# Reshaping an antibody interface with SPT4

The target was the transcription elongation factor SPT4 homolog from Mesangiospermae.

Target sequence: MGSSAPPAQIPTSFGHELRACLRCRLVKTYDQFRENGCENCPFFKMDEDPERIVDCTTPNFNGIISVMDPTRSWAARWLRIGKFVPGVYTLAVSEALPDDLQALCEEERVQYAPPKRV

Starting antibody Fv, numbered sequentially along its heavy (H:) and light (L:) chains: VH: QVQLQQSGPDVVRPGVSVKISCKGSGYNLTDFFIHWVKQSHAKSLEWIGVIYPDKGETKYNQKFKGKAAITVDKSSSTAYLELARLTSEDSAIYYCASLNVYAYMYYWGQGTSVTVSS VL: DIVLTQSPATLSVTPGDSVSLSCRASQTVSSRLHWYQQKSHESPRLLIKYASKLESGIPSRFSGSGSGTDFTLSINSVETEDFGMYFCQQTLSSPYTFGAGTKLELK

Modelled complex:
Amino acid sequence: MGSSAPPAQIPTSFGHELRACLRCRLVKTYDQFRENGCENCPFFKMDEDPERIVDCTTPNFNGIISVMDPTRSWAARWLRIGKFVPGVYTLAVSEALPDDLQALCEEERVQYAPPKRV
Amino acid sequence: QVQLQQSGPDVVRPGVSVKISCKGSGYNLTDFFIHWVKQSHAKSLEWIGVIYPDKGETKYNQKFKGKAAITVDKSSSTAYLELARLTSEDSAIYYCASLNVYAYMYYWGQGTSVTVSS
Amino acid sequence: DIVLTQSPATLSVTPGDSVSLSCRASQTVSSRLHWYQQKSHESPRLLIKYASKLESGIPSRFSGSGSGTDFTLSINSVETEDFGMYFCQQTLSSPYTFGAGTKLELK
Repeated sequence: MGSSAPPAQIPTSFGHELRACLRCRLVKTYDQFRENGCENCPFFKMDEDPERIVDCTTPNFNGIISVMDPTRSWAARWLRIGKFVPGVYTLAVSEALPDDLQALCEEERVQYAPPKRV
Repeated sequence: QVQLQQSGPDVVRPGVSVKISCKGSGYNLTDFFIHWVKQSHAKSLEWIGVIYPDKGETKYNQKFKGKAAITVDKSSSTAYLELARLTSEDSAIYYCASLNVYAYMYYWGQGTSVTVSS
Repeated sequence: DIVLTQSPATLSVTPGDSVSLSCRASQTVSSRLHWYQQKSHESPRLLIKYASKLESGIPSRFSGSGSGTDFTLSINSVETEDFGMYFCQQTLSSPYTFGAGTKLELK
């Protein structure tokens, strides 16, 4: 359950292999998503199907922040990640989750907010 | 720039097998998903399957199960498509198409013509 | 299997014309519909991904629209280099099927 869940993996490198989850904005390497999926979004099953990694994450994100106590961080509250596990997060993604995966979020009864158009 | 080089054309008799190679240059093969696509003379493109080279998992179009086997050799950065028990219906151009999982860009090989004649 | 029906089978145009190519899916493919160009004796080239996203390096005269079952590739002011075959592909459900193609040719 949530109180016993470990923090998300922390990226082992900060290069072109980083990806951000399109739902929760968690930042990990492709290999880390391949190993454990997204710790906030197990219903994407990225650890079971590598195509889900490509569908549910993006290399096109702007800014990163390390959030070790999301429940007490003003940055986490502003970024709307206060209920997510500790980890590294992006400030913004420029792409939306594909429509069928947005529908999956509705089916799983989890929140999803697409990025605002600029 | 990533380039995919496929093996040359084959003319074979019915009942034999062929093995088509697709070699990438400049990148580690585990950075890619490797798809195979058949194009018959009078027909559109048919997706054969995909391999995820990091773990060697495959996914096949059911139509090609028992006909096609997709493999990789990581040490030579080469993917293979083996086609078994060839008939005239297997005469086609076969393409490898690779997705770079970091850049989210697709690359196509030049195609390999297979001709099955009596 | 999801069937993609492309129409028309052939479009004969002169350079400068604007055209629209249709792809209809037998069931919803959401927005997981991609468009490819294949010129004579060449490999396919990705033009549009996810129904409407232009691939890097593709001229802006190409655009895509649609979702669900009805999709359109538009070419504003056809150039001589645009003649060839155009295929749609869905990637919502395995097997990832292609349409039969539309041939764009000089009138």

All structures and changes in binding described here were predicted by computation, and none was confirmed by measurement.

## The surface around target Glu51 and Asp55

In round 1, glutamate in place of H:Phe33 and valine in place of L:Tyr96 greatly decreased the binder's predicted affinity. H:Phe33 had rested against target Tyr30, Pro50, Glu51 and Val54, while L:Tyr96 had hydrogen-bonded to that same Glu51. The variant could not be placed reliably on the target. Removing aromatic rings and setting a negative charge beside a glutamate may both have hurt.

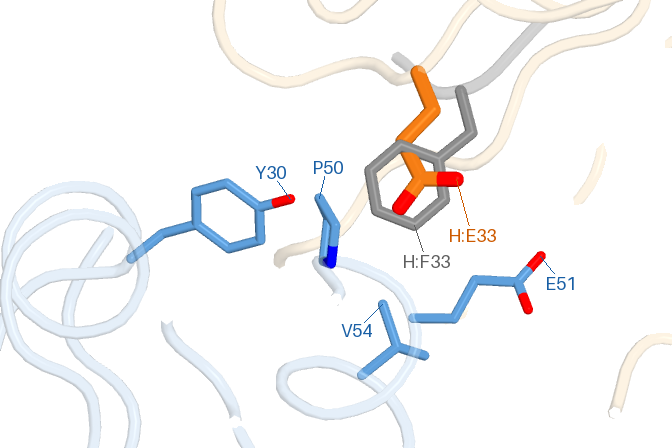
Glutamate in place of H:Phe33, with the old side chain gray, the new one orange, and target Tyr30, Pro50, Glu51 and Val54 blue. Only one of the repeated predictions is pictured each time, with dashes for its possible hydrogen bonds; the description keeps to bonds found in a majority of the models.

The round 2 variant, with threonine in place of both L:Ser30 and L:Arg32 and tyrosine in place of L:Leu92, lost much of the starting design's predicted affinity. All three original residues had touched target Asp100, and L:Arg32 had formed salt bridges with target Asp55 and Asp100. No dependable complex emerged. A short, neutral threonine cannot form such bridges, a plausible cost, although the mutations were not separated.

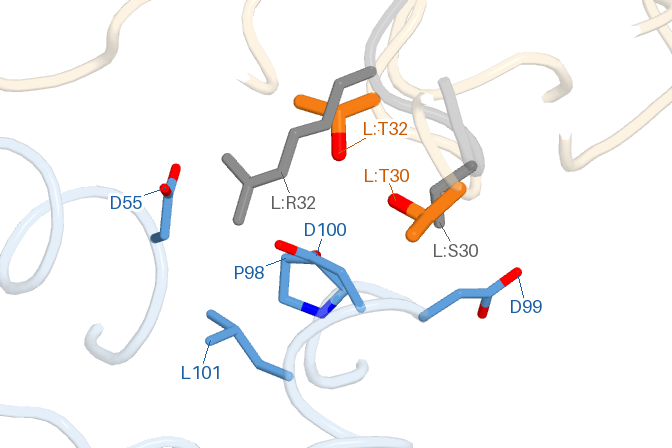
Threonine in place of L:Arg32 and L:Ser30, near target Asp55, Asp99 and Asp100.

In round 3, tyrosine in place of H:Phe32, threonine in place of H:Glu57 and arginine in place of H:Leu99 were expected to weaken binding severely. H:Phe32 had made no lasting contact, but H:Glu57 had paired with target Arg34, and H:Leu99 had lain against target Val54. The variant's position was uncertain. Giving up a salt bridge and bringing a charge to a hydrophobic contact were both possible causes.

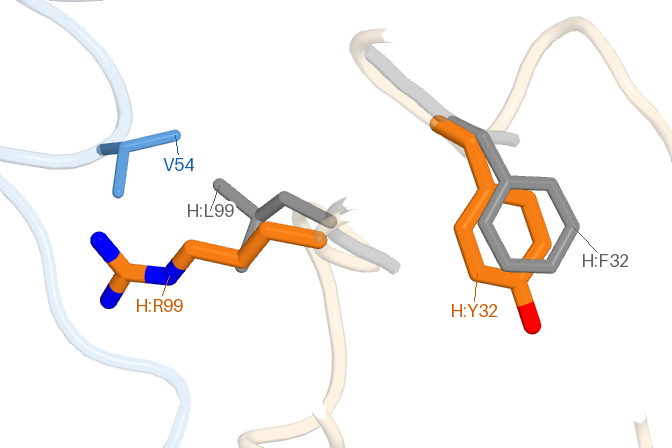
Arginine in place of H:Leu99 and tyrosine in place of H:Phe32, overlaid on the earlier design's pose with target Val54.

The prediction for round 4, valine in place of H:Leu99 and lysine in place of L:Arg32, was a loss of binding. The shorter valine no longer held contact with target Val54. Lysine kept the salt bridges to target Asp55 and Asp100 but lacked arginine's close packing, and L:Ser31 lost its hydrogen bond to target Asp99. Reach and shape seemed to matter alongside charge.

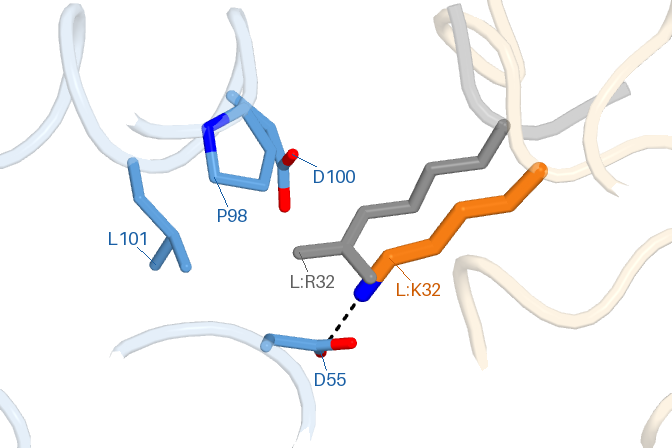
Lysine in place of L:Arg32, near target Asp55 and Asp100.

With glutamate in place of H:Lys55 and histidine in place of L:Arg32, modelled binding in round 5 came out far weaker than for the starting design. H:Lys55 had sat beside the similarly charged target Arg34, so glutamate might have eased a repulsion. Histidine, however, is mostly neutral and would probably replace arginine poorly between target Asp55 and Asp100. There was no trustworthy structure in which to check either idea.

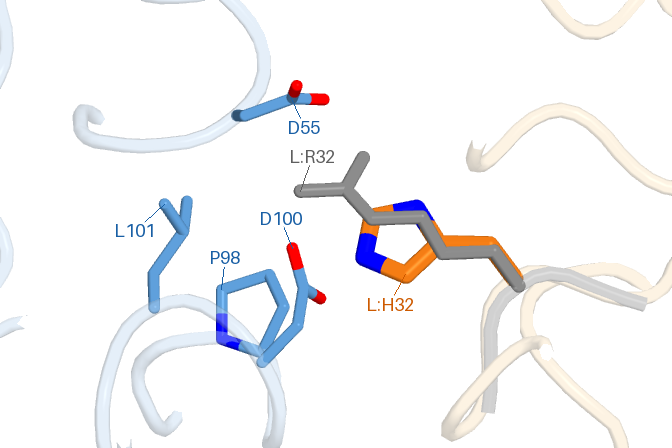
Histidine in place of L:Arg32, overlaid on the earlier design's pose near target Asp55 and Asp100.

Round 6, with glutamate in place of H:Phe33 and tryptophan in place of H:Tyr52, gave a much weaker predicted binder than the starting design. Both original rings had leaned on target Pro50 and Glu51, with H:Tyr52 also hydrogen-bonding to the latter. The new arrangement remained unresolved. Charge repulsion was again a suspect, and the bulkier tryptophan may have fitted poorly.

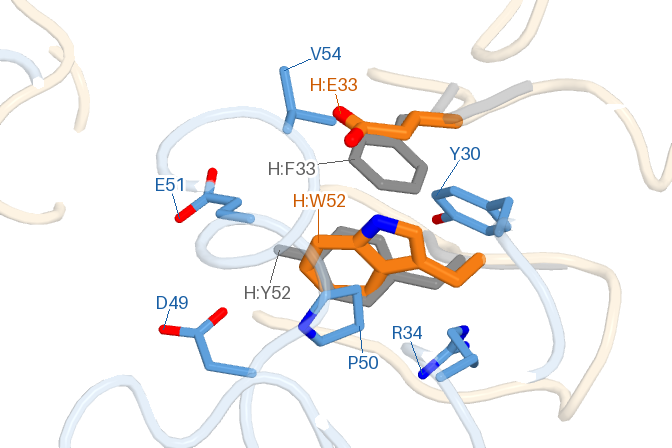
Tryptophan in place of H:Tyr52 and glutamate in place of H:Phe33, near target Tyr30, Pro50, Glu51 and Val54.

## CDR-H3 and the light-chain loops

In round 7, phenylalanine in place of both H:Leu99 and H:Tyr102 increased the binder's predicted affinity. H:Phe99 still met target Val54, and H:Phe102 kept tyrosine's contacts with target His16, Glu17 and Tyr30. Elsewhere, H:Tyr104 settled against target Arg19 and gained hydrogen bonds to it and to the backbone of target Val54, while H:Phe33 lost touch with target Tyr30.

Because the mutated positions kept their partners, the benefit may have come partly from this repositioning of a neighbor. Both mutations were carried forward in the new best design so far.

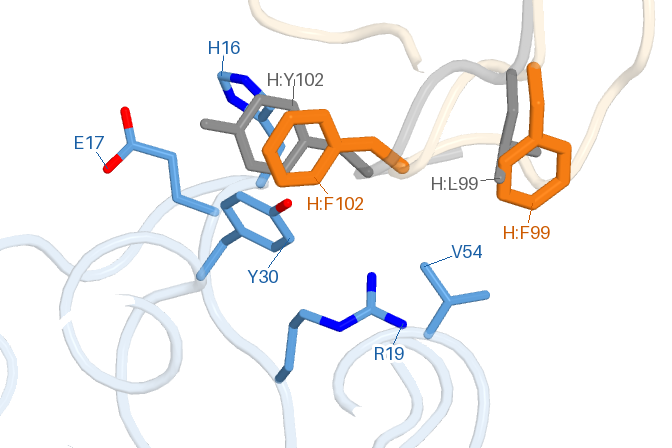
Phenylalanine in place of H:Tyr102 and H:Leu99, with target His16, Glu17, Arg19, Tyr30 and Val54.

The round 8 variant, with phenylalanine in place of L:Ser30 and tryptophan in place of both L:Tyr50 and L:Tyr96, gained predicted affinity. Where serine had touched only target Asp100, L:Phe30 also reached Asp99 and Ala103. L:Trp50 exchanged a hydrogen bond to target Asp55 for packing against Asp55 and Pro98. L:Trp96 stayed against target Glu51 without tyrosine's hydrogen bond, and L:Ser31 added a backbone hydrogen bond to target Asp99.

Broader aromatic contact apparently outweighed the lost hydrogen bonds, though no single mutation could be credited. All three were kept.

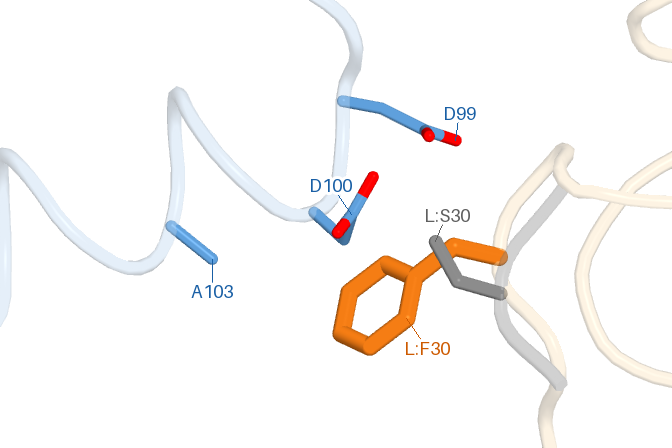
Phenylalanine in place of L:Ser30, beside target Asp99, Asp100 and Ala103.

## Around target Arg34 and Arg19

In round 9, proline in place of H:Tyr52 and histidine in place of H:Lys55 were expected to weaken binding. Proline retained contact with target Pro50 but not Glu51, and histidine found no stable partner where lysine had touched target Arg34. H:Glu57 also lost its salt bridge to that arginine, and H:Tyr104 lost its packing against target Arg19 and Val54. A new salt bridge from H:Lys59 to target Glu51 apparently could not compensate.

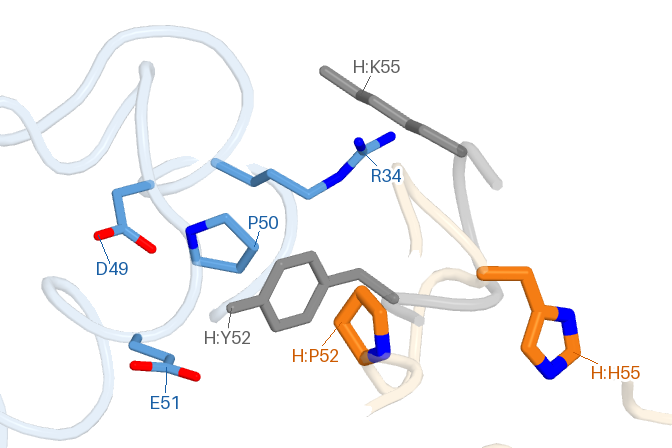
Proline in place of H:Tyr52 and histidine in place of H:Lys55, near target Arg34, Pro50 and Glu51.

For round 10, glutamine in place of H:Asp54, tyrosine in place of L:Phe30 and leucine in place of L:Arg32, the computed result was a large loss of binding. H:Asp54 had paired with target Arg34, and L:Arg32 with target Asp55 and Asp100, next to the patch covered by L:Phe30. The variant had no well-defined placement. Neutralizing salt bridges on both chains was a likely contributor.

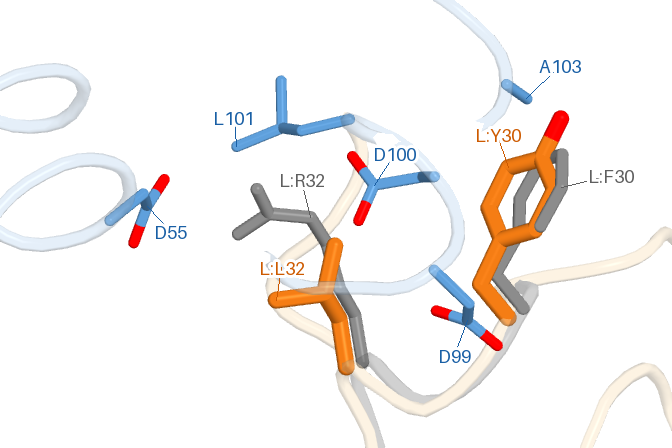
Tyrosine in place of L:Phe30 and leucine in place of L:Arg32, overlaid on the earlier design's pose near target Asp55, Asp100 and Ala103.

With valine in place of H:Lys59 and arginine in place of H:Tyr104, predicted binding in round 11 came out stronger than for the best design so far. Valine gave up lysine's salt bridge to target Asp49 and made no lasting contact. H:Tyr104 had touched target Arg19, Val54 and Pro59, hydrogen-bonding to Arg19 and the backbones of Val54 and Thr57. H:Arg104 stayed against target Pro59 and reached target Glu95 with a salt bridge.

That new pairing may have offset both the lost contacts and the nearby positive charge of target Arg19, but the contacts did not fully explain the gain. Both mutations were carried forward.

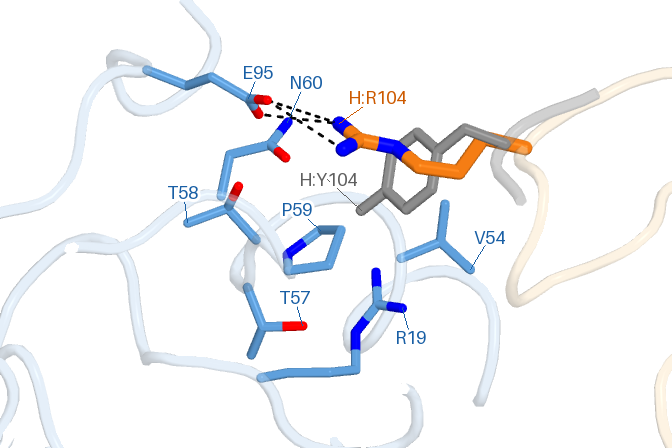
Arginine in place of H:Tyr104, among target Arg19, Val54, Pro59 and Glu95.

## CDR-H2 and the loops across the interface

Round 12, with methionine in place of H:Tyr52 and phenylalanine in place of L:Arg32, gave a far weaker predicted binder than the best design so far. Its orientation on the target was unclear. These nonpolar side chains were unlikely to replace tyrosine's hydrogen bond to target Glu51 or arginine's salt bridges to target Asp55 and Asp100.

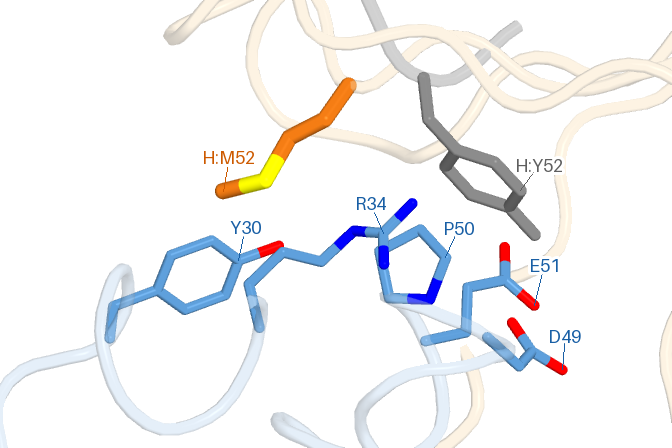
Methionine in place of H:Tyr52, near target Arg34, Pro50 and Glu51.

In round 13, arginine in place of H:Tyr52 and tyrosine in place of L:Phe30 sharply decreased predicted affinity. The first removed a ring from target Pro50 and Glu51 and may have brought positive charge too near target Arg34. The second added a hydroxyl to the ring that had covered target Asp99, Asp100 and Ala103. Without a reliable complex, neither effect could be established.

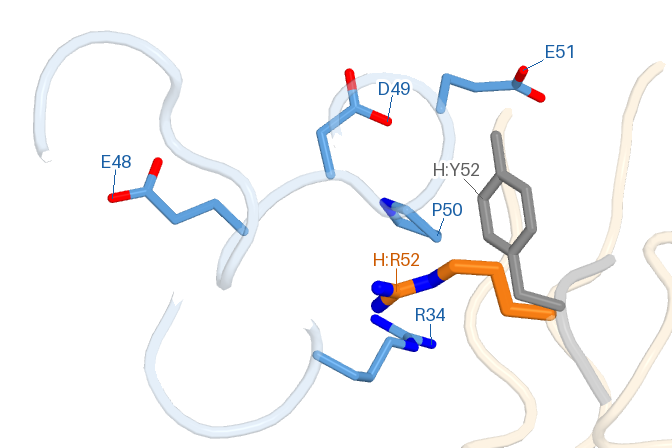
Arginine in place of H:Tyr52, overlaid on the earlier design's pose near target Arg34, Pro50 and Glu51.

The round 14 variant, with lysine in place of H:Glu57, phenylalanine in place of H:Arg104 and tyrosine in place of L:Trp50, lost a great deal of predicted affinity. H:Lys57 traded the salt bridge with target Arg34 for a hydrogen bond to the backbone of target Glu48. H:Phe104 lay against target Arg19, Val54 and Pro59 but could not pair with Glu95. L:Tyr50 left target Pro98 and hydrogen-bonded to target Asp55, against which L:Arg32 now also rested. The new contacts were presumably worth less than the lost salt bridges.

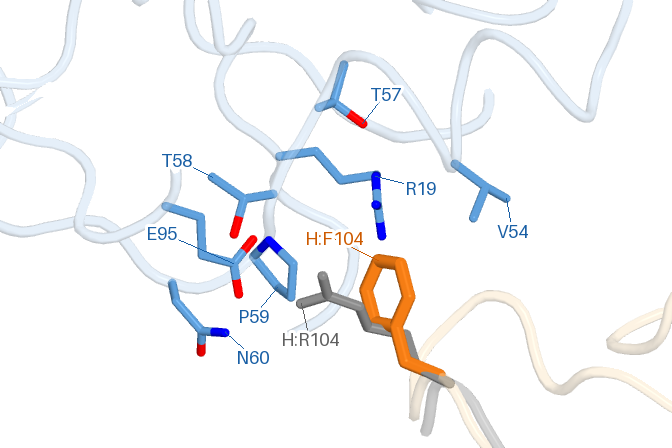
Phenylalanine in place of H:Arg104, among target Arg19, Val54, Pro59 and Glu95.

In round 15, alanine in place of H:Tyr52, leucine in place of H:Phe102 and tyrosine in place of L:Phe30 were expected to weaken binding greatly. No convincing complex formed in the model. The heavy-chain mutations removed the rings facing target Pro50 and Glu51 and target His16, Glu17 and Tyr30, probably shrinking the contact surface. The effect of tyrosine near target Asp99 and Asp100 remained unknown.

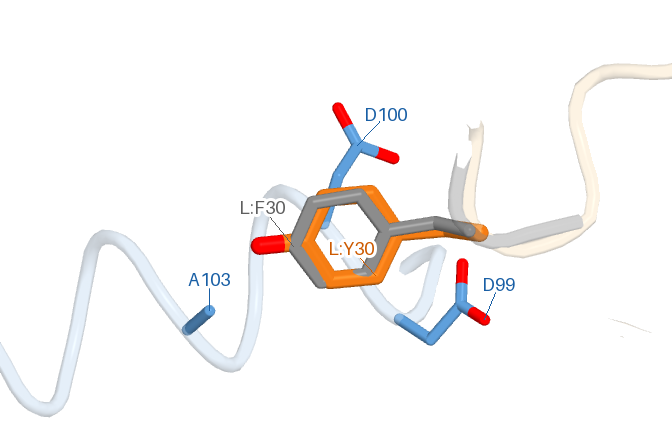
Tyrosine in place of L:Phe30, overlaid on the earlier design's pose beside target Asp99, Asp100 and Ala103.

The prediction for round 16, phenylalanine in place of H:Tyr52 and arginine in place of L:Ser31, was a large loss of binding. Phenylalanine lacked the hydroxyl that had bonded to target Glu51. Arginine, despite its complementary charge, may have been too large where serine had hydrogen-bonded to target Asp99. The variant's placement was too uncertain to settle either point.

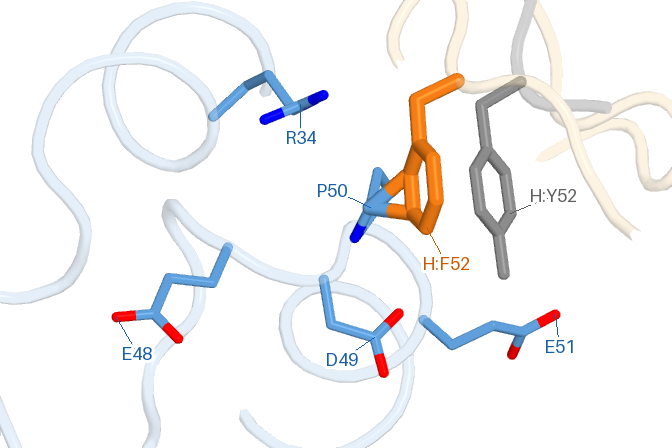
Phenylalanine in place of H:Tyr52, near target Pro50 and Glu51.

## The whole interface

The best design overall came from round 11 and was predicted to bind far better than the start. It carried H:Val59, H:Phe99, H:Phe102, H:Arg104, L:Phe30, L:Trp50 and L:Trp96.

Final sequence: VH: QVQLQQSGPDVVRPGVSVKISCKGSGYNLTDFFIHWVKQSHAKSLEWIGVIYPDKGETVYNQKFKGKAAITVDKSSSTAYLELARLTSEDSAIYYCASFNVFARMYYWGQGTSVTVSS VL: DIVLTQSPATLSVTPGDSVSLSCRASQTVFSRLHWYQQKSHESPRLLIKWASKLESGIPSRFSGSGSGTDFTLSINSVETEDFGMYFCQQTLSSPWTFGAGTKLELK

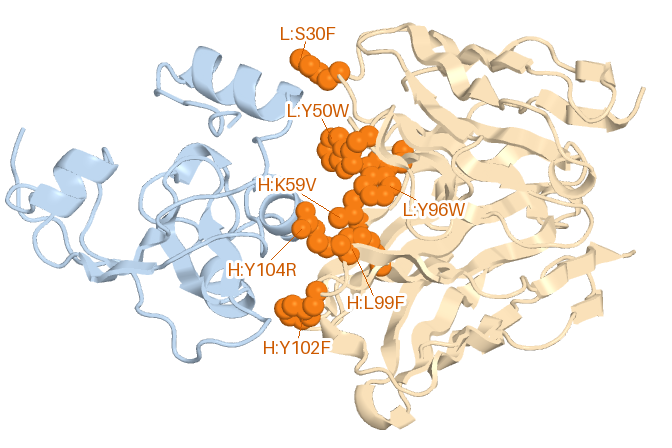
The final complex, with the target pale blue, the binder pale orange and the side chains that differ from the start shown as orange spheres.

Every round combined mutations, so preferences at single positions remained inferences. The predictions favored complementary charges: arginine at L:32 between target Asp55 and Asp100, acidic residues at H:54 and H:57 facing target Arg34, and arginine at H:104 reaching target Glu95.

Around those pairs they favored aromatic surfaces, with H:Phe33 and H:Tyr52 over target Pro50 and Glu51, L:Trp96 at target Glu51, H:Phe99 at target Val54, and H:Phe102 at target His16, Glu17 and Tyr30. Along the target stretch from Pro98 to Ala103, they favored L:Trp50 and L:Phe30, together with the small, hydrogen-bonding L:Ser31.

They disfavored designs that put an acid at H:33, a smaller or charged residue at H:99, or tyrosine at L:30, and those that removed the acids facing target Arg34. Every variant that replaced H:Tyr52 or L:Arg32 was predicted to bind more weakly, even when the replacement was as conservative as phenylalanine or lysine, respectively.